# Side-chain recognition between a helical minibinder and a DUF7793 protein

The target was a DUF7793 domain-containing protein from Candidatus Amesbacteria, and the sequence used may represent a single domain of it. Its binding site was a broad, largely nonpolar surface of helices and strands, bordered by loops carrying polar and charged groups.

Target sequence: MPNQVFLGEDGFIHNIVQGDQDATAAQYIHDQTVKLASQLSVSNRPIKILSDLTDIGKVDSNARRIASNIIQETEVNKVAIFGGNRLMRHMVNLVIKATGKTDRVRYFDAFDQAISWLKS

The starting binder was a minibinder of 73 residues with three helices.

Starting sequence: SLSLLVVVALLLIMMLFSAFVQDDPSEEAMEEVLDSMREFLEQAGVSDDKIERVIEEIRRIMKEYMKEKEDED

The two are predicted to dock like this:
Amino acid sequence: MPNQVFLGEDGFIHNIVQGDQDATAAQYIHDQTVKLASQLSVSNRPIKILSDLTDIGKVDSNARRIASNIIQETEVNKVAIFGGNRLMRHMVNLVIKATGKTDRVRYFDAFDQAISWLKS
Amino acid sequence: SLSLLVVVALLLIMMLFSAFVQDDPSEEAMEEVLDSMREFLEQAGVSDDKIERVIEEIRRIMKEYMKEKEDED
């Protein structure tokens, strides 16, 4: 049950994080997201990302040390996240509020709410 | 503005937190998560005062979880 990263017909980048996560799985998500974001940027299309954590499994301790090396500072329009547990939701919301970017990053209880916000 | 670097870093932090909850709810793992969150918030332009308040709130939440796990085991 591998992770899935794809550009949907809705025009959004979908990150489906599922199953057990190790360093290789985390690197895959990172690399594919960067690749698709670059394609949208070159085409002057807004970068909108939907991250689905519904079926995330165990996360290997080695995955914790994945360093993110982003080649360029590409502007992201909106990021919607859903599917985690209540503790993760609470923490993510605290972090998002601290950034002051609640118009750009939000956590939702369900897929339909996330999609509706990304379209708005 | 919201850069792709910030977004990817947030996803990685959520994965680090998940590892703490599922595998190793220890002081060492907690401090690794908090250090990564601090760096992320600095890169996102958050003031030092607000960073400290957020990190301490998250530390309190994680310590409560650690205590609950010890009492269960």
């Amino acid at each position: 049950m591998p992770n899935q990263v794809f550009l949907g017909e809705d025009g959004f980048i979908h990150n489906i994080v599922q199953g057990d996560q190790d360093a290789t799985a985390a690197q895959y998500i990172h690399d594919q997201t960067v690749k698709l974001a670059s394609q949208l940027s070159v085409s002057n299309r807004p970068i909108k990302i939907l991250s689905d954590l519904t079926d995330i499994g165990k996360v290997d301790s080695n995955a914790r040390r994945i360093a993110s090396n982003i080649i360029q500072e590409t502007e992201v329009n909106k990021v919607a996240i859903f599917g985690g547990n209540r503790l993760m939701r609470h923490m993510v919301n605290l972090v998002i509020k601290a950034t002051g970017k609640t118009d750009r990053v939000r956590y939702f209880d369900a897929f339909d709410q996330a999609i509706s916000w990304l379209k708005s | 503005s919201l850069s792709l670097l910030v977004v990817v870093a947030l996803l990685l932090i959520m994965m680090l937190f998940s590892a703490f909850v599922q595998d190793d709810p220890s002081e060492e793992a907690m401090e690794e998560v908090l250090d990564s969150m601090r760096e992320f918030l600095e890169q996102a332009g958050v003031s030092d005062d607000k960073i400290e308040r957020v990190i301490e709130e998250i530390r309190r939440i994680m310590k409560e979880y650690m205590k609950e796990k010890e009492d269960e085991d």

All structures and binding effects described here were predicted by computer, and none was measured in a laboratory.

In the starting model, the binder's N-terminus paired its backbone with the target loop around Val76, and its greasy first helix ran across the site. Its second and third helices covered the target helix bearing Met91 and Val95, while binder Glu32 formed a salt bridge with target Arg64. A script chose the edits, and each variant was built on and compared with the best design so far.

## S18N

S18N, in the binder's first helix, was predicted to be beneficial. Ser18 had only grazed the target's Ile56, Gly57, Val59 and Met88. Asn18 rested against Ile56, Val59 and Met88 and formed a hydrogen bond with the backbone of Gly57. Loops often leave backbone groups free to pair, and the longer amide side chain probably helped by reaching one that serine could not. The edit was kept.

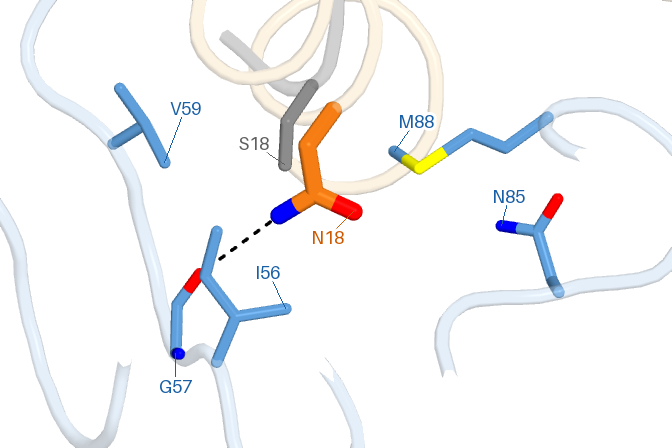
S18N beside target Ile56, Gly57, Val59, Asn85 and Met88, with the old side chain in gray, the new one in orange and target residues in blue. In every panel, a dashed line is a polar contact in that particular model; the text goes by what most predictions agree on, which may be fewer bonds.

## E39R

The charge reversal E39R, in the second helix, scored below the best design so far. Neither glutamate nor arginine made lasting contact with the target. Farther away, binder Leu4 and Leu5 lost touch with target Ile70, while binder Met14 and Met15 picked up contacts. Nothing at the edited position explained the result, and Glu39 stayed.

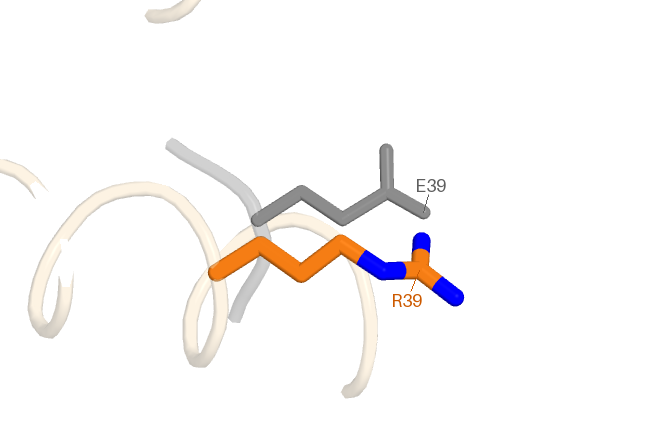
E39R, with no target residue near enough to be drawn.

## L5I and M14Q

With L5I and M14Q together in the first helix, the modelled interaction got weaker. Ile5 touched target Ile70 just as leucine had. Met14 had occupied a hydrophobic pocket formed by the target's Leu53, Ile81, Met88 and Val92, and Gln14 stayed there but lost Met88. Glutamine is about as long as methionine, yet burying its amide without hydrogen-bond partners is costly. That was a plausible cause, although the edits were not tested separately. Both were dropped.

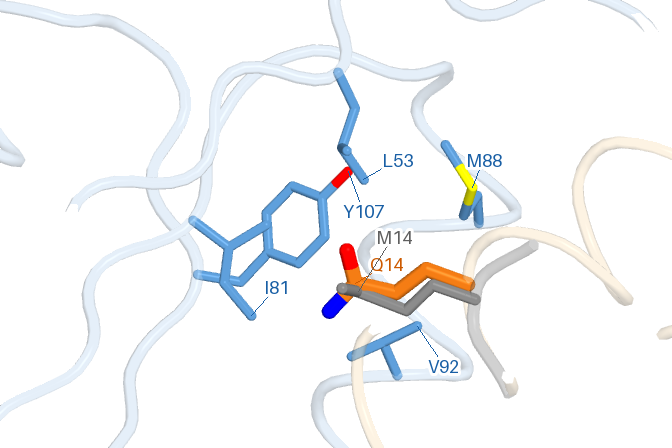
M14Q among target Leu53, Ile81, Met88, Val92 and Tyr107.

## M37F

M37F, in the second helix, gave a design expected to be a weaker binder. Met37 had touched both Met91 and Val95 of the target, whereas Phe37 reached only Val95. Binder Leu41 also came against Val95, and several contacts shifted along the first helix. A rigid ring may have fitted this helical surface less well than a flexible chain, so nonpolar character alone seemed insufficient. Methionine was retained.

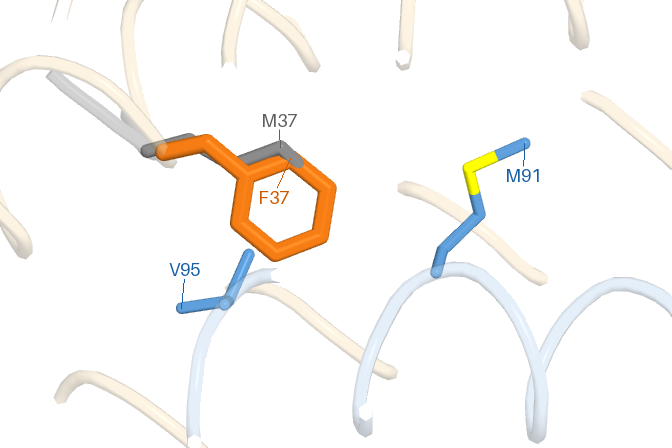
M37F next to target Met91 and Val95.

## L5F and F17Y

The variant combining L5F and F17Y was less likely to bind, by the model. Phe5 had no steady partner, where leucine had leaned on target Ile70. Phe17 had lain across the target's Leu87, Met88 and Met91, but Tyr17 kept only Met88. The whole binder shifted, and its Ser1 lost a backbone hydrogen bond to target Lys101. A hydroxyl may have been unwelcome on this nonpolar patch, though extra bulk at position 5 could also have displaced the helix. Neither edit was carried forward.

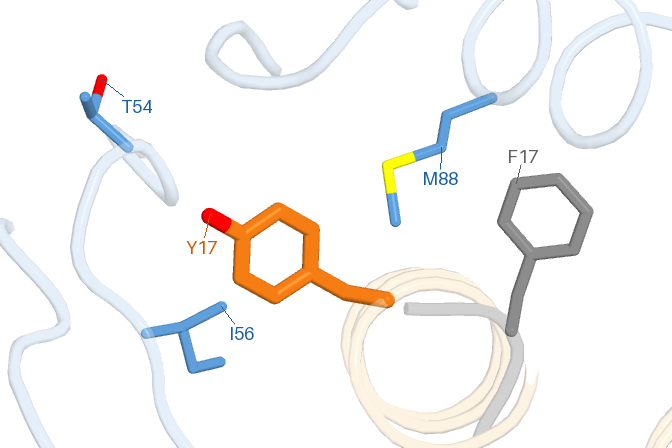
F17Y near target Thr54, Ile56 and Met88, with the old binder laid onto the new pose.

## V8F

V8F, in the first helix, strengthened the modelled interaction. Val8 had touched the target's His30 and Ile70. Phe8 gave up Ile70 and spread along a target helix, over His30, Thr33 and Val34. Nearby, binder Leu11 met target Ile29, and the backbone of binder Leu5 bonded to that of target Gln72, although binder Leu4 and Leu12 lost some packing. The ring apparently covered a surface that valine was too short to span. Phe8 joined Asn18 in the best design so far.

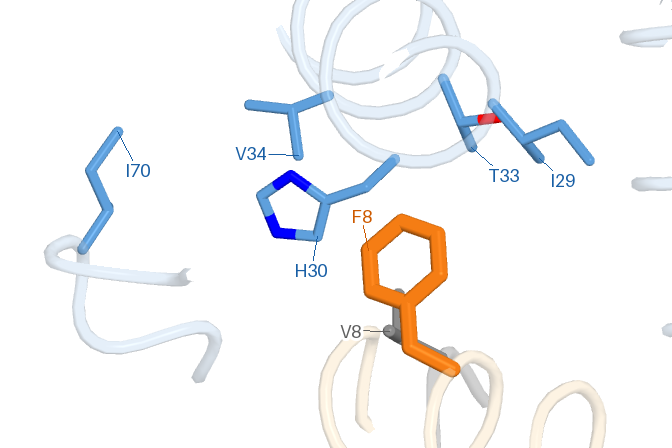
V8F with target Ile29, His30, Thr33, Val34 and Ile70.

## L11G

Removing a first-helix side chain with L11G was predicted to be deleterious. The packing of Leu11 against target Ile29 disappeared, and binder Met14 and Asn18 lost hold of target Leu53 and Ile56, respectively, despite gains elsewhere. Glycine offers almost no nonpolar surface and tends to destabilize helices, and either property could have contributed. Leucine remained.

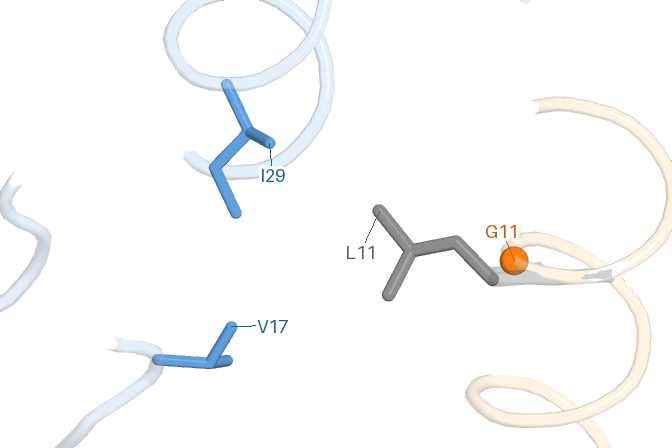
L11G near target Val17 and Ile29.

## L2I

L2I, in the N-terminal loop, was predicted to be neutral. Like leucine, Ile2 formed a backbone hydrogen bond with target Val76 and nestled against Val76, Arg104 and Val105. It also touched target Lys101, while binder Val7 exchanged target Val79 for Ile49. Either isomer seemed able to fill the space while preserving the backbone pairing. The edit was not adopted.

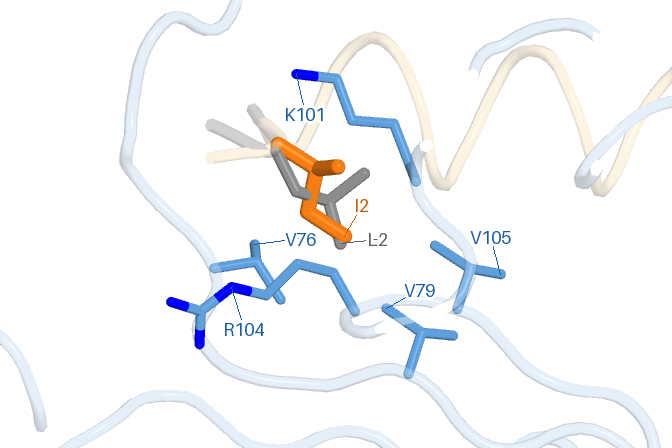
L2I among target Val76, Val79, Lys101, Arg104 and Val105.

## F17L and D23Y

F17L and D23Y, both in the first helix, together scored above the best design so far. Leu17 kept the target's Met88 and Met91 but let go of Leu87. Asp23 had touched only target Lys58, whereas Tyr23 lay against both Gly57 and Lys58. An aromatic ring can rest on a glycine backbone and on the hydrocarbon stem of lysine, which may have suited this loop.

The other helices also adjusted. Binder Leu41 reached target Val95, binder Ile58 reached target Leu94, and binder Lys50 formed a hydrogen bond with the backbone of target Ala98. Binder Met37 lost target Met91, so that contact was evidently dispensable here. Neither edit could be credited alone, and both were carried forward.

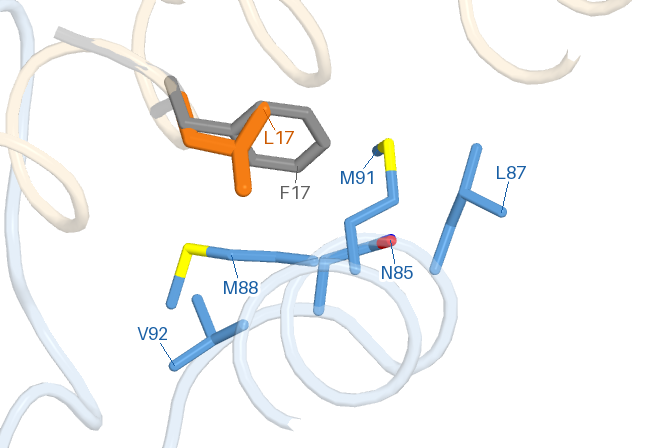
F17L beside target Asn85, Leu87, Met88, Met91 and Val92.

## I58M

After I58M, in the third helix, the design was less likely to bind, by the model. Ile58 had sat against the target's Met91 and Leu94. Met58 kept Met91 but traded Leu94 for Val95. The compact, branched isoleucine may have fitted better, or had less freedom to lose on binding, but the contacts did not settle the cause. Isoleucine stayed.

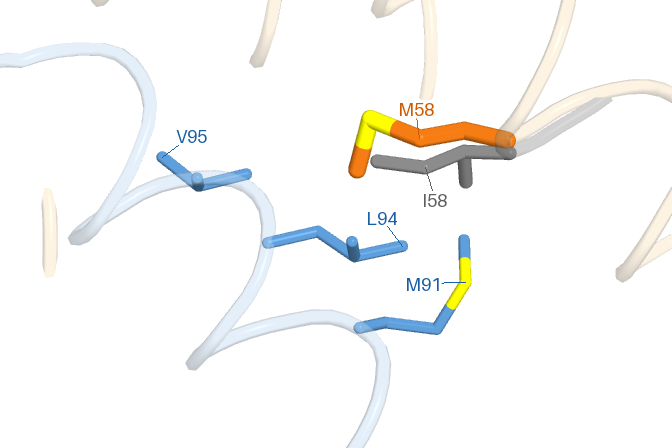
I58M facing target Met91, Leu94 and Val95.

## L2I alongside Leu17 and Tyr23

Tried on the updated design, L2I again scored about level with the best design so far. Ile2 preserved the backbone bond to target Val76 and added packing against the target's Val79 and Lys101. Meanwhile, binder Ser1 lost its hydrogen bond to Lys101, and binder Val7 again moved from target Val79 to Ile49. The contacts seemed to be redistributed without net gain, and Leu2 was retained.

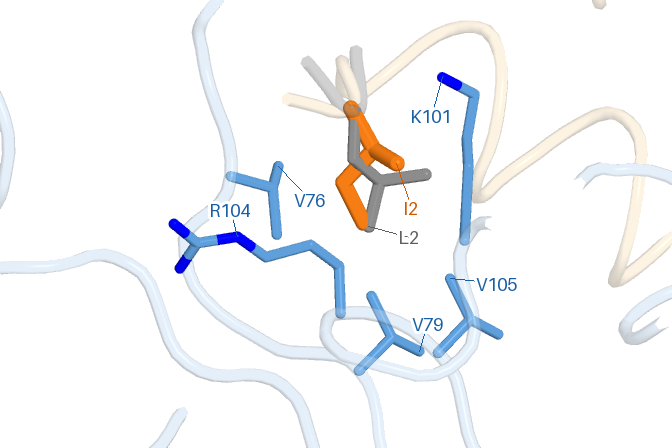
L2I in the updated design, with target Val76, Val79, Lys101, Arg104 and Val105.

## L5H

L5H left the modelled interaction essentially unchanged. By this stage Leu5, early in the first helix, only brushed target Ile70. His5 lay against the target's Ile71 and Gln72 and made hydrogen bonds to the Gln72 backbone, as did the backbone of binder Leu4. Such bonds may simply have replaced bonds to water, which would explain their lack of predicted benefit. The edit was set aside.

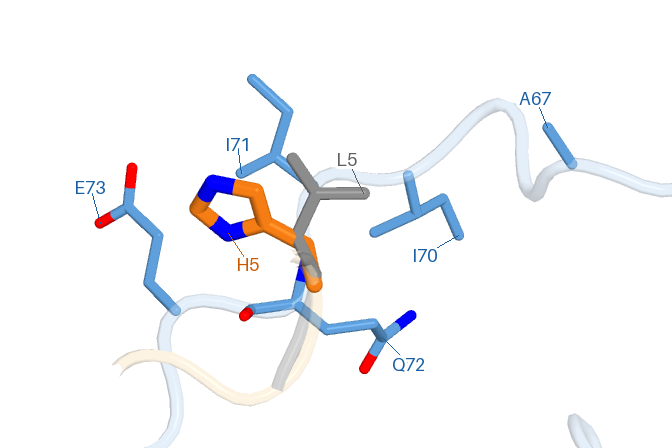
L5H near target Ala67, Ile70, Ile71, Gln72 and Glu73.

## S3T

The N-terminal edit S3T was predicted to be neutral. Ser3 had been in marginal contact with the target's Thr74 and Val76. Thr3 leaned on target Glu73, while binder Ser1 lost its bond to target Lys101. An added methyl group appeared to matter little beside this polar loop, and serine was kept.

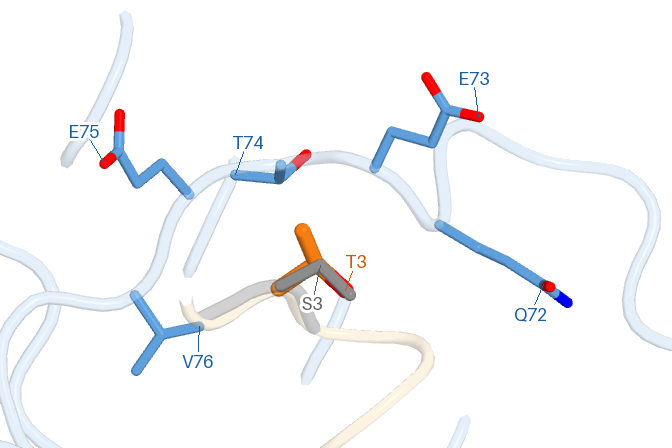
S3T along target Gln72, Glu73, Thr74, Glu75 and Val76.

## L4Q and L17S

The pair L4Q and L17S, in the first helix, was expected to make a much weaker binder. Leu4 had packed among the target's Val34, Thr74 and Val76, with a backbone hydrogen bond to Thr74. Gln4 lost all of these and touched only Ile70. Ser17 kept target Met88 but not Met91, as Tyr17 had earlier, and binder Phe8 slipped off target Val34. Making both hydrophobic anchors polar probably accounted for the large drop, although their separate shares were unknown. Both edits were discarded.

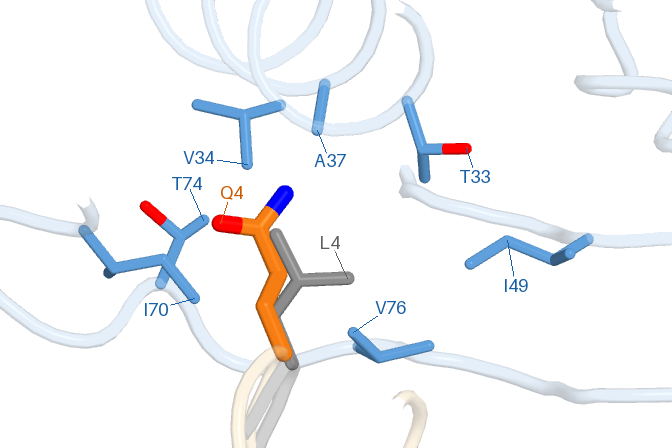
L4Q with target Thr33, Val34, Ala37, Ile49, Ile70, Thr74 and Val76.

## A29M

A29M, in the second helix, scored about the same as the best design so far. Neither alanine nor methionine held a contact with the target, so the added nonpolar surface presumably had nothing to cover. Ala29 remained.

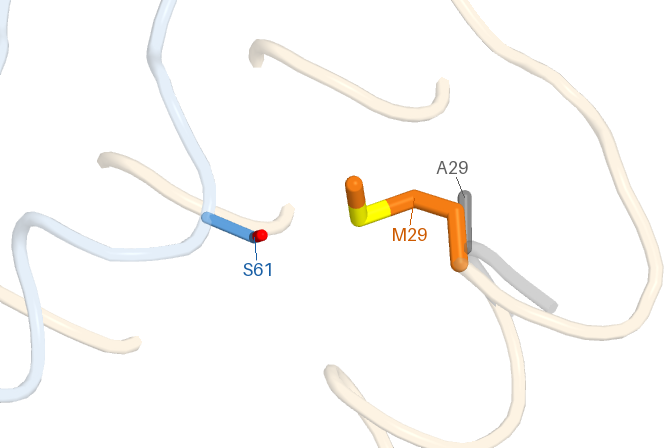
A29M near target Ser61.

## L16A

Shortening a first-helix side chain with L16A made no clear difference to predicted binding. Leu16 had only skimmed target Val59, and Ala16 had no regular partner. Unlike L11G, this edit removed little packing and left a residue that favors helices, which may explain the tolerance. It was not carried forward.

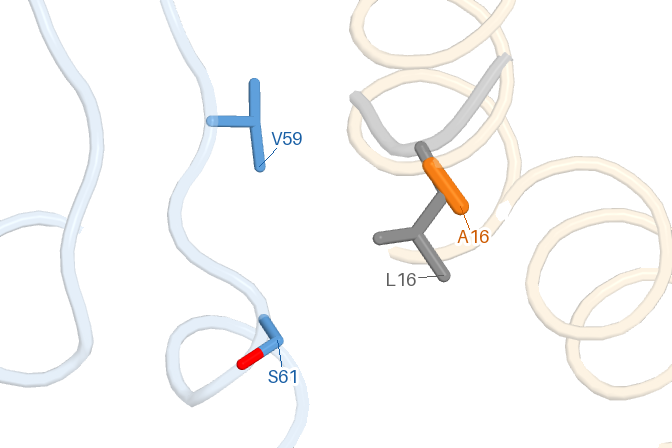
L16A near target Val59 and Ser61.

## The design with V8F, F17L, S18N and D23Y

The best design overall carried V8F, F17L, S18N and D23Y. It scored far above the starting design, and its interface was predicted with confidence.

Final sequence: SLSLLVVFALLLIMMLLNAFVQYDPSEEAMEEVLDSMREFLEQAGVSDDKIERVIEEIRRIMKEYMKEKEDED

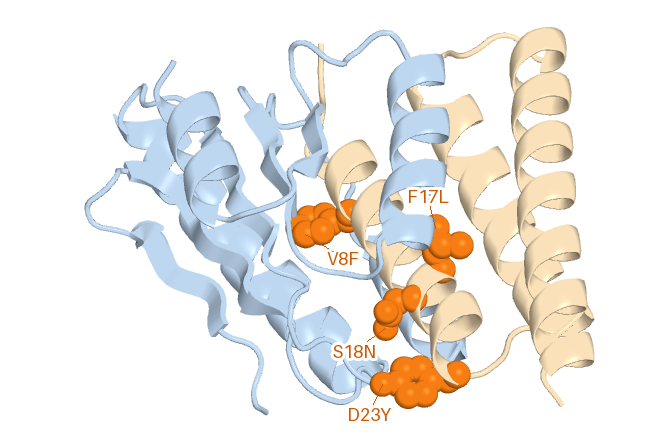
The final complex, with the target in pale blue, the binder in pale orange and side chains that differ from the start as orange spheres.

## What the target wanted from a binder

The predictions favored a hydrophobic first helix with side chains sized to their patches. An aromatic ring at binder position 8 covered target His30, Thr33 and Val34, and leucine at position 11 met target Ile29. Binder Leu4 sat by target Val34 and Val76, binder Met14 filled the pocket at target Leu53, Ile81 and Val92, and binder Leu17 covered target Met88 and Met91. The evidence for those last three positions came from paired edits. On the other helices, the model preferred flexible Met37 and branched Ile58 against the target helix running from Met91 to Val95.

Polar groups were favored where they had partners, most clearly binder Asn18 at the backbone of target Gly57. Binder Tyr23 lay on the same loop, although its benefit was never isolated. The final model also retained the N-terminal backbone pairing with target Thr74 and Val76, and the salt bridge from binder Glu32 to target Arg64.

The predictions argued against glycine at binder position 11, phenylalanine at 37, methionine at 58 and, for unclear reasons, arginine at 39. Less directly, they disfavored polar groups at 4, 14 and 17. The single edits at 2, 3, 5, 16 and 29 were tolerated without gain, even when they added contacts.